Scientist: A phenylalanine on one of the target's helices sits amid side chains from several helices of our 84-residue minibinder. The target is a bacterial ArsR family transcriptional regulator.

Its sequence is: MTTLDVIGGKWKGVILYHLLDGKKRFNEFRRLYPGMTQFMLTLQLRELERDGIIHREVYKQVPPKVEYSLTDFGKTLEPVIVAMKEWGETYPLNQEEEEGTQPGEI

The starting binder is: SSLLAALRRLYDELDRRISELMERHYRRLEEAHAEAYSEDLEDLEADEKSDRFIDSLSPEDQEAAYEMARLVSRRGLVKAAIAQ

Co-folded model of the target and the binder:
Amino acid sequence: MTTLDVIGGKWKGVILYHLLDGKKRFNEFRRLYPGMTQFMLTLQLRELERDGIIHREVYKQVPPKVEYSLTDFGKTLEPVIVAMKEWGETYPLNQEEEEGTQPGEI
Amino acid sequence: SSLLAALRRLYDELDRRISELMERHYRRLEEAHAEAYSEDLEDLEADEKSDRFIDSLSPEDQEAAYEMARLVSRRGLVKAAIAQ
Repeated sequence: MTTLDVIGGKWKGVILYHLLDGKKRFNEFRRLYPGMTQFMLTLQLRELERDGIIHREVYKQVPPKVEYSLTDFGKTLEPVIVAMKEWGETYPLNQEEEEGTQPGEI
Repeated sequence: SSLLAALRRLYDELDRRISELMERHYRRLEEAHAEAYSEDLEDLEADEKSDRFIDSLSPEDQEAAYEMARLVSRRGLVKAAIAQ
């Protein structure tokens, strides 16, 4: 379990972290987080879009595609997103890799 | 500390609201969505079909779905704060 799963809610933090390195398609998120239902993913993306943090772009082409990216406002959150990710990798990463991390620890 | 105790009470309240909403509304909506999406779809089709499913819900069901998404996110933030 990463810090982004803990700090940003189960899904918003991990979505935002992966948008830091570029735009993503809907199915890319599905492949990254198989435990998240399509329903929950859509709800999270729509809420982030409504809040002005991400942008959804539909390209009218053949075949058509949909891409998600951080808005200018969403990019200002990068220090927070990175801090949460780094905290999770540092704190309990070594313990989780050793199977010593207890449920509910932290 | 009194801050930690307050955070734990908030976590428990969020968890209770999530459980109640899951049983009253969200489980049914998630199951209905899953029945409509029994197989993997192409990128745009998956996005658009989930989007249309949400738009087809009654205003009350839409509100319940978004409330669930918000509660889950808030619970995660509180859990992280407790871990500090």

How is each substitution judged?

Colleague: Every structure and every effect on binding comes from a computed prediction of the interface, with nothing measured.

Scientist: Take D51N, in the binder's third helix. Asp51 lies against the target's Arg46 and forms a salt bridge with it. What happens?

Colleague: The modelled interface improves greatly, and this becomes the working design. Asn51 hydrogen-bonds to Arg46, and the binder's Ser50 gains a hydrogen bond to the target's Thr42. A neutral amide may seat this stretch of helix better, though the contacts don't fully explain why it beats a salt bridge.

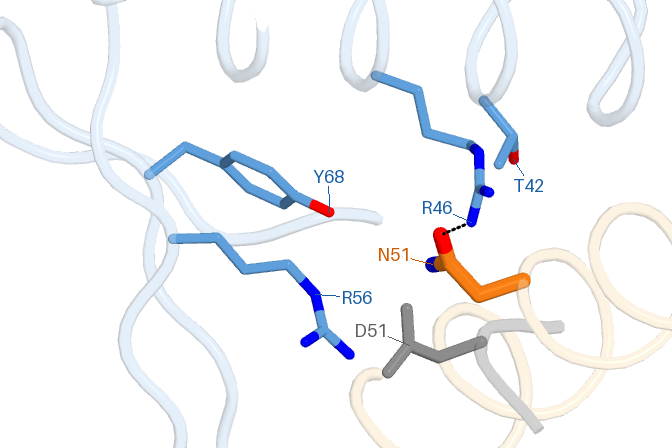
D51N is shown near target Thr42, Arg46, Arg56 and Tyr68, with the old side chain gray, the new one orange and target residues blue. In every panel, a dashed line is a polar contact in that particular model; the discussion ignores those that don't recur across predictions.

Scientist: On the same helix, Asp47 touches the target's Phe26 and Val66, pairs with its Arg56 and hydrogen-bonds to its Tyr68. What does D47S do?

Colleague: Predicted affinity is about the same, so Asp47 stays. Serine still meets Phe26 and hydrogen-bonds to Arg56 and Tyr68. The binder's Glu48 picks up a salt bridge to Arg56, which may compensate for the missing charge.

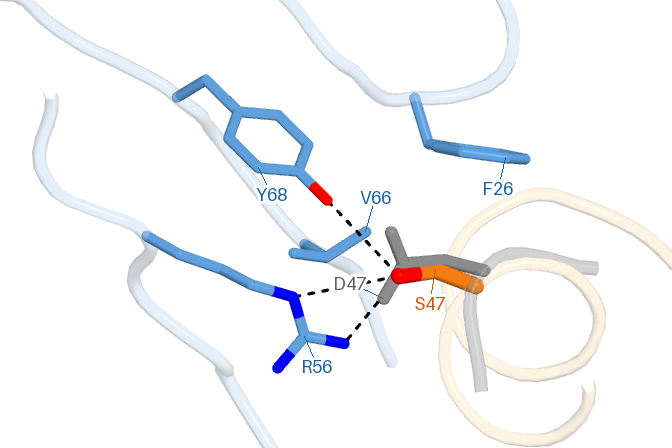
D47S is shown with target Phe26, Arg56, Val66 and Tyr68.

Scientist: And N51S, replacing the asparagine that hydrogen-bonds to the target's Arg46?

Colleague: The modelled interface deteriorates, and Asn51 is kept. The bond to Arg46 now involves the backbone, and the binder's Ser50 switches its hydrogen bond from the target's Thr42 to Gln38. Serine is probably too short to reproduce the amide's geometry.

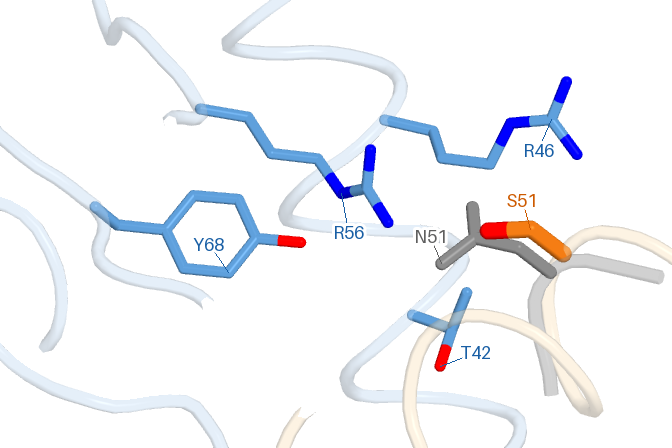
N51S is shown with target Thr42, Arg46, Arg56 and Tyr68.

Scientist: In the binder's fourth helix, Tyr66 rests against the target's Leu43, Arg46 and Glu47, with a hydrogen bond to Arg46. What about Y66F?

Colleague: There is little change in predicted affinity, and the working design keeps tyrosine. Phenylalanine loses the hydrogen bond but touches the same residues, suggesting that the hydroxyl adds little here.

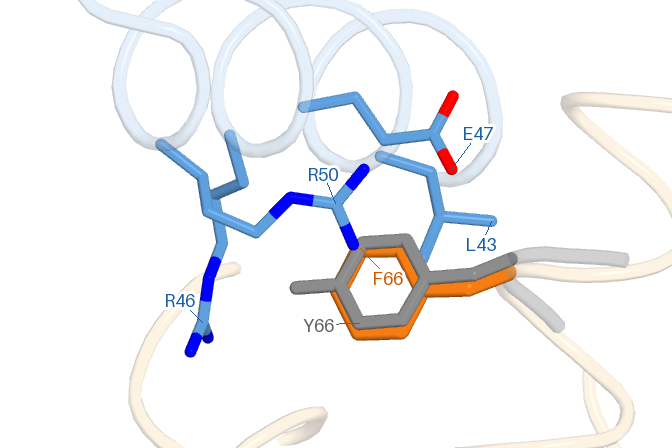
Y66F appears beside target Leu43, Arg46, Glu47 and Arg50.

Scientist: F53Y adds a hydroxyl to a third-helix ring that leans on the target's Phe39. How does that design fare?

Colleague: The modelled interface holds steady, so Phe53 remains. Tyrosine also meets Phe39, although the binder's Ser50 loses its bond to the target's Thr42. Either ring seems able to supply the nonpolar contact.

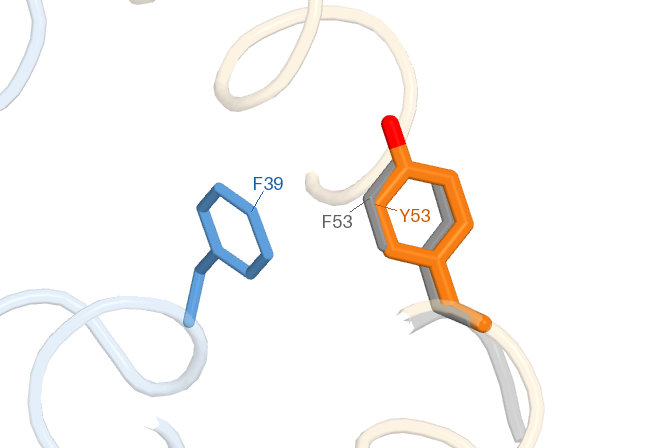
F53Y appears beside target Phe39.

Scientist: Next door in the binder, Ile54 nestles among the target's Phe39, Thr42, Leu43 and Arg46. What follows from I54Q?

Colleague: Predicted affinity is far lower, and the substitution is dropped. Glutamine reaches the same residues and even hydrogen-bonds to Arg46 and the backbone of Phe39. Burying an amide in this largely nonpolar patch strips away its water, and the new bonds probably fail to repay that cost.

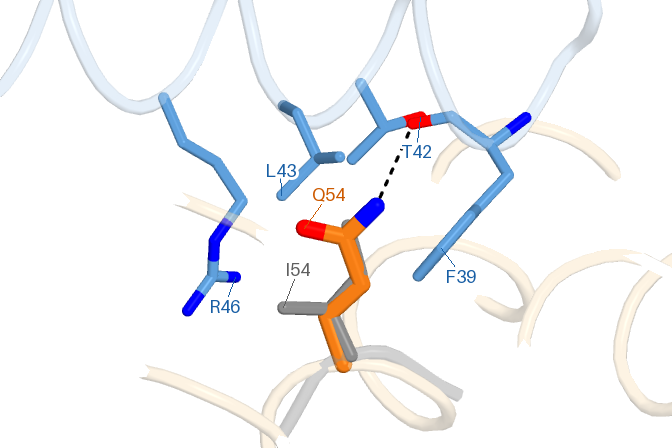
I54Q is shown among target Phe39, Thr42, Leu43 and Arg46.

Scientist: His33, in the binder's second helix, contacts the target's Gln38 and Phe39. What does H33N give?

Colleague: Lower predicted affinity, so histidine stays. Asparagine keeps the contact with Phe39 but loses Gln38. The larger imidazole ring may be better at spanning both.

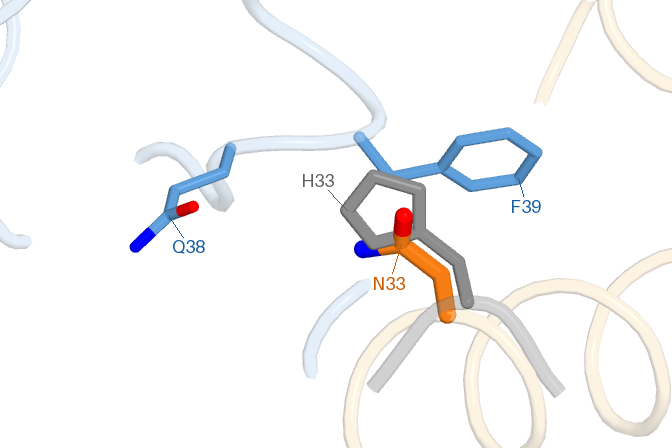
H33N is shown with target Gln38 and Phe39.

Scientist: Consider M22F with R70H. In the binder's first helix Met22 touches the target's Ile106, and in its fourth Arg70 forms a salt bridge with the target's Glu47.

Colleague: Together they leave the modelled interface about where it is, and neither is kept. Phe22 finds no stable partner, His70 hydrogen-bonds to Glu47, and the binder's Gln84 gains a hydrogen bond to the target's Trp87. Both substitutions could be mild, or their effects could cancel.

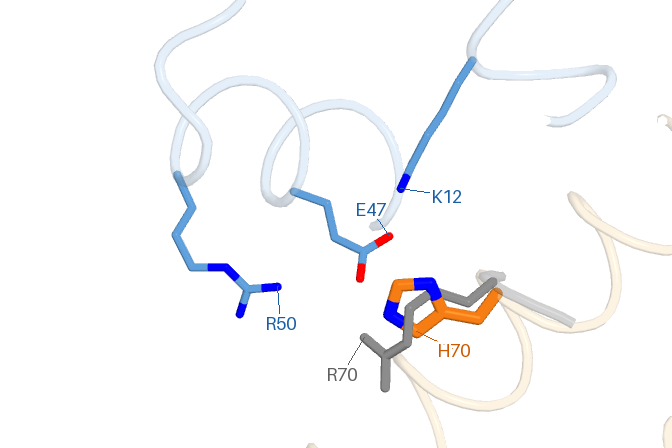
R70H is shown with target Lys12, Glu47 and Arg50.

Scientist: What about R70H alone, again replacing the salt bridge partner of the target's Glu47?

Colleague: Predicted affinity hardly moves, and Arg70 stays. Histidine's hydrogen bond to Glu47 appears to be an adequate replacement. That also suggests M22F has little effect in the pair.

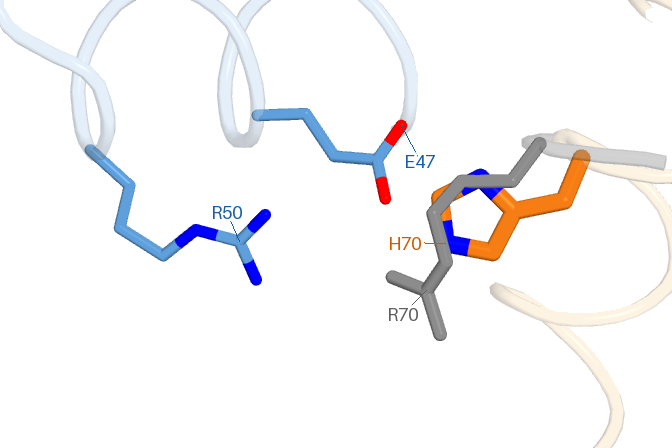
R70H appears beside target Glu47 and Arg50.

Scientist: A turn further along the binder, Arg74 only grazes the target's Asp5. What does R74H do?

Colleague: The modelled interface is much the same, and the substitution is set aside. His74 makes no lasting contact with the target, so there is probably little to lose at this peripheral position.

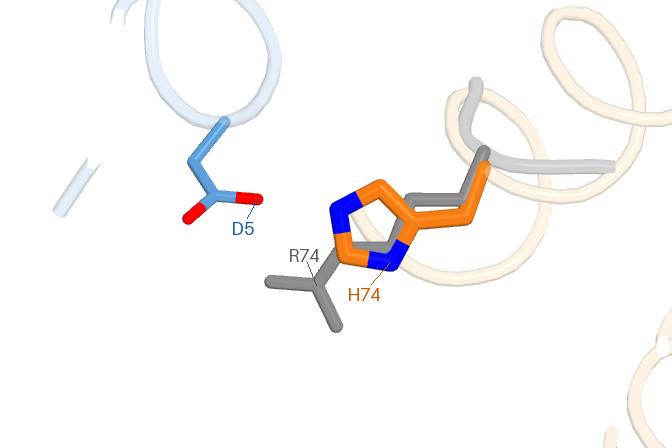
R74H is shown near target Asp5.

Scientist: D47Y puts a ring where the binder's aspartate meets the target's Phe26, Arg56, Val66 and Tyr68. What is the result?

Colleague: The modelled interface deteriorates sharply, so Asp47 is retained. Tyrosine hydrogen-bonds to Arg56 and touches Val66, but loses Phe26 and Tyr68. The binder shifts, and its Leu44 parts from the target's Val58 and Lys65. Since serine is tolerated, bulk is the likely problem.

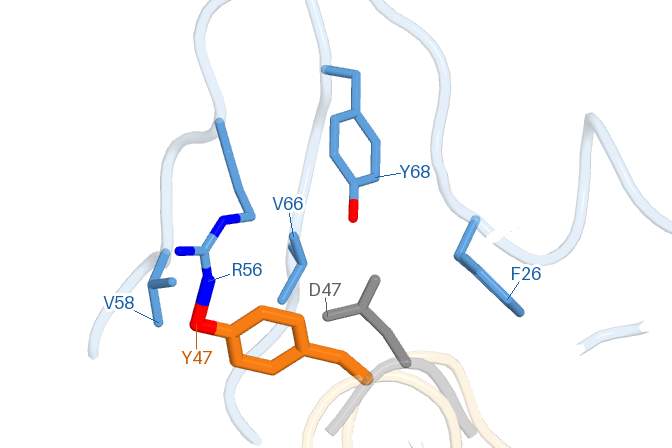
D47Y is shown among target Phe26, Arg56, Val58, Val66 and Tyr68.

Scientist: How about F53V with I54F? Both original residues touch the target's Phe39, and Ile54 also meets its Thr42, Leu43 and Arg46.

Colleague: Predicted affinity is much lower, and both are discarded. Val53 still touches Phe39, while Phe54 keeps its neighbours except Thr42. The binder moves, pulling its Tyr26 and Leu29 off Phe39. A ring at 54 may be too large, or valine at 53 too small; this design cannot separate the two.

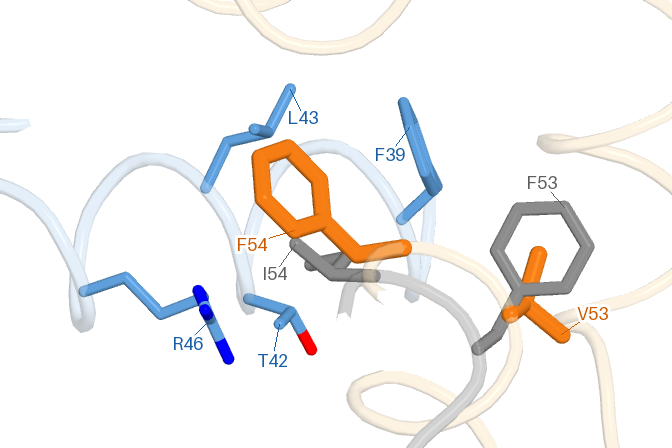
F53V and I54F are shown with target Phe39, Thr42, Leu43 and Arg46.

Scientist: And D47N, giving the amide of the aspartate that bonds to the target's Arg56 and Tyr68 and lies against its Phe26 and Val66?

Colleague: It makes no real difference to predicted affinity, so the working design stands. Asparagine keeps the packing and hydrogen-bonds to both Arg56 and Tyr68. Taken with serine and tyrosine, it suggests that a compact polar side chain matters more here than charge.

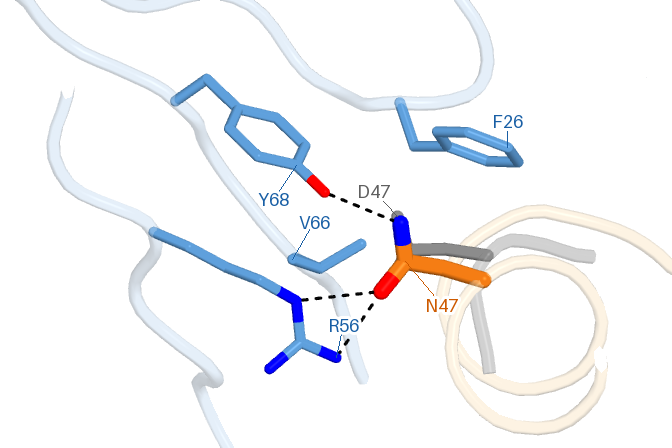
D47N is shown with target Phe26, Arg56, Val66 and Tyr68.

Scientist: Ala81, late in the binder's fourth helix, sits against the target's Trp87. What comes of A81Q?

Colleague: The modelled interface is essentially unchanged, and alanine stays. Glutamine touches the same tryptophan, and its extra length apparently adds nothing useful.

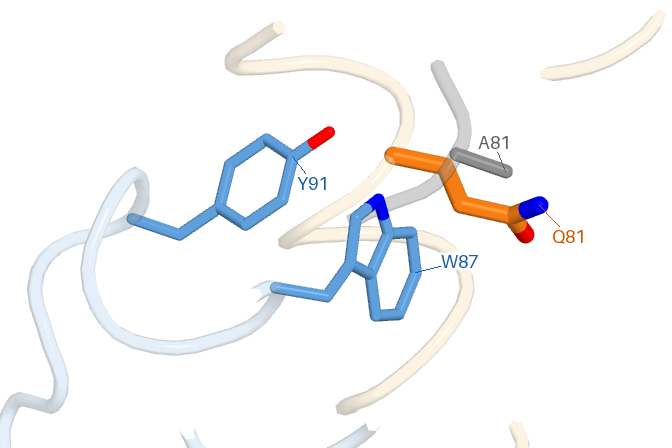
A81Q appears beside target Trp87 and Tyr91.

Scientist: Now N51Q with Y66F. The binder's Asn51 and Tyr66 both hydrogen-bond to the target's Arg46, and the tyrosine also contacts its Leu43 and Glu47.

Colleague: This design has far lower predicted affinity and is not carried forward. Gln51 presses against the target's Thr42, Arg46 and Arg56, with a backbone hydrogen bond to Arg46. Phe66 loses its hydrogen bond and the Glu47 contact. Because Y66F alone changes little, glutamine's extra length is the likelier cause, though disturbing both partners of Arg46 at once may matter.

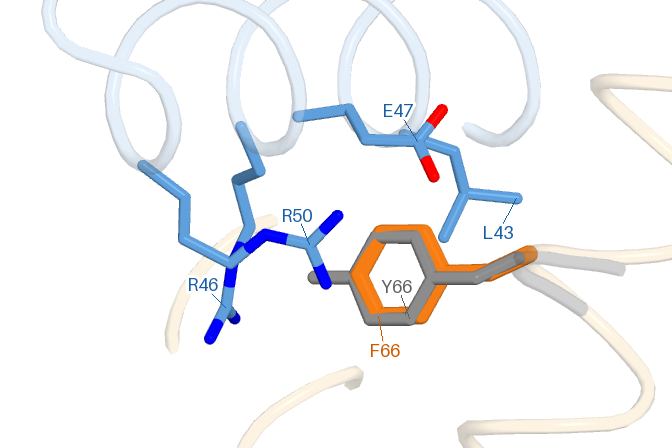
Y66F is shown with target Leu43, Arg46, Glu47 and Arg50.

Scientist: What about A69V with S73D, in the fourth helix? Ala69 touches the target's Met40 and has a backbone hydrogen bond with its Gln44. Ser73 touches the target's Gly9 and also bonds to Gln44.

Colleague: The modelled interface improves, and both enter the working design. Val69 contacts the target's Met40 and Leu43. Asp73 lies over its Gly8 and Gly9, keeps the Gln44 bond and forms a salt bridge with its Lys12, despite the like charge of its Glu47 nearby. Fuller nonpolar packing, the new ion pair or both could be responsible.

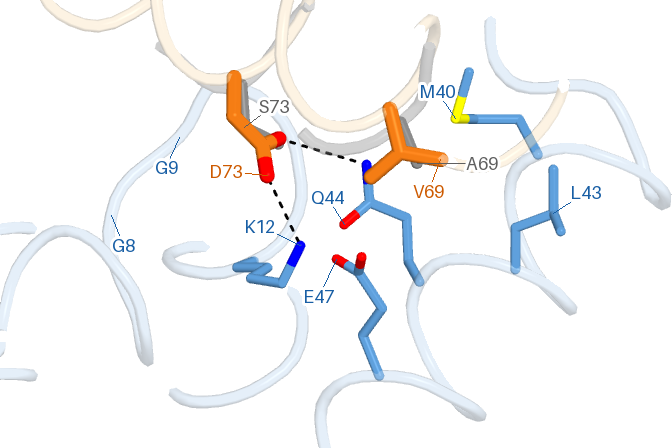
A69V and S73D are shown with target Gly8, Gly9, Lys12, Met40, Leu43, Gln44 and Glu47.

Scientist: The binder's Tyr26, in the second helix, rests on the target's Phe39. What does Y26F do?

Colleague: Predicted affinity is lower than for the new working design, so tyrosine stays. The phenylalanine touches the target's Met40 and Leu43 as well as Phe39, while contacts elsewhere come and go. These changes don't readily explain the decline.

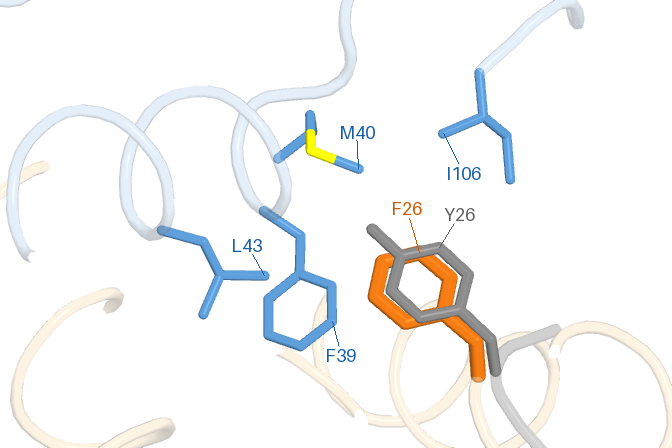
Y26F is shown with target Phe39, Met40, Leu43 and Ile106.

Scientist: In the loop after that binder helix, Tyr37 just brushes the target's Gln38. What about Y37V?

Colleague: Predicted affinity is higher, and valine joins the working design. It makes a backbone hydrogen bond with Gln38, though some contacts elsewhere are lost, including the bond from the binder's Glu30 to the target's Thr37. A smaller, branched side chain may let the loop settle against the target.

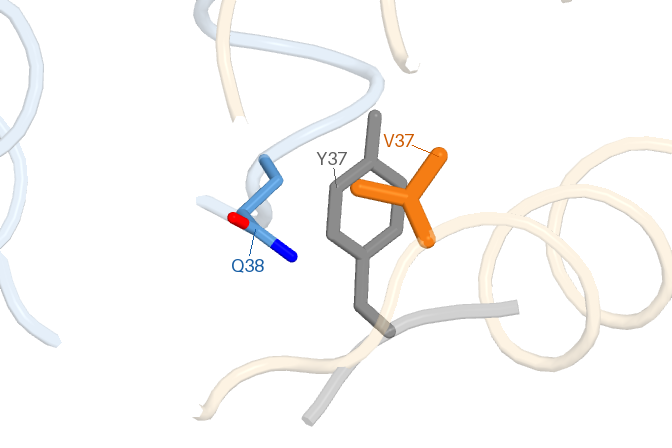
Y37V appears beside target Gln38.

Scientist: Which design comes out best overall?

Colleague: The one carrying Y37V, D51N, A69V and S73D. Its modelled interface is far better than the starting one and is predicted with confidence.

Its sequence is: SSLLAALRRLYDELDRRISELMERHYRRLEEAHAEAVSEDLEDLEADEKSNRFIDSLSPEDQEAAYEMVRLVDRRGLVKAAIAQ

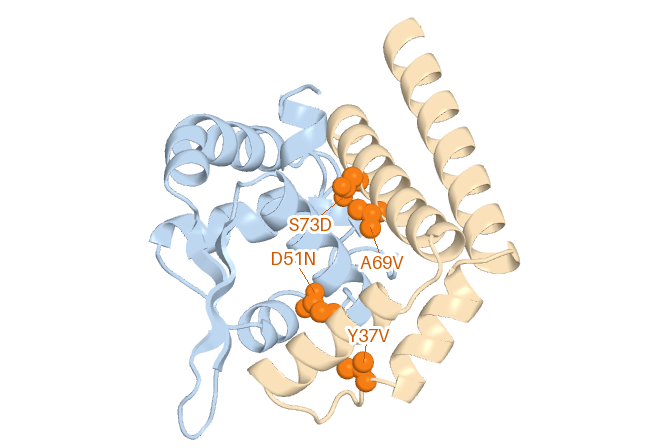
The whole final complex is shown with the target pale blue, the binder pale orange and side chains that differ from the start as orange spheres.

Scientist: So what does this target want from a binder?

Colleague: The predictions favor nonpolar cover over the target's Phe39, Met40 and Leu43. On the binder, that means isoleucine at 54, either phenylalanine or tyrosine at 53 and 66, and Tyr26 and His33 alongside.

Around that core, they favor polar side chains of suitable length: asparagine at 51 for the target's Arg46, and a compact hydrogen-bonding residue at 47 for its Arg56 and Tyr68. Valine at 69 and aspartate at 73, facing the target's Lys12, are favored as a pair, and valine suits the loop at 37. Binder positions 22, 70, 74 and 81 tolerate the substitutions tried.

They disfavor glutamine at 54, valine at 53 combined with phenylalanine at 54, a bulky ring at 47, asparagine at 33 and phenylalanine at 26. At 51, they argue against aspartate, serine and probably glutamine, even though each still bonds to the target's Arg46.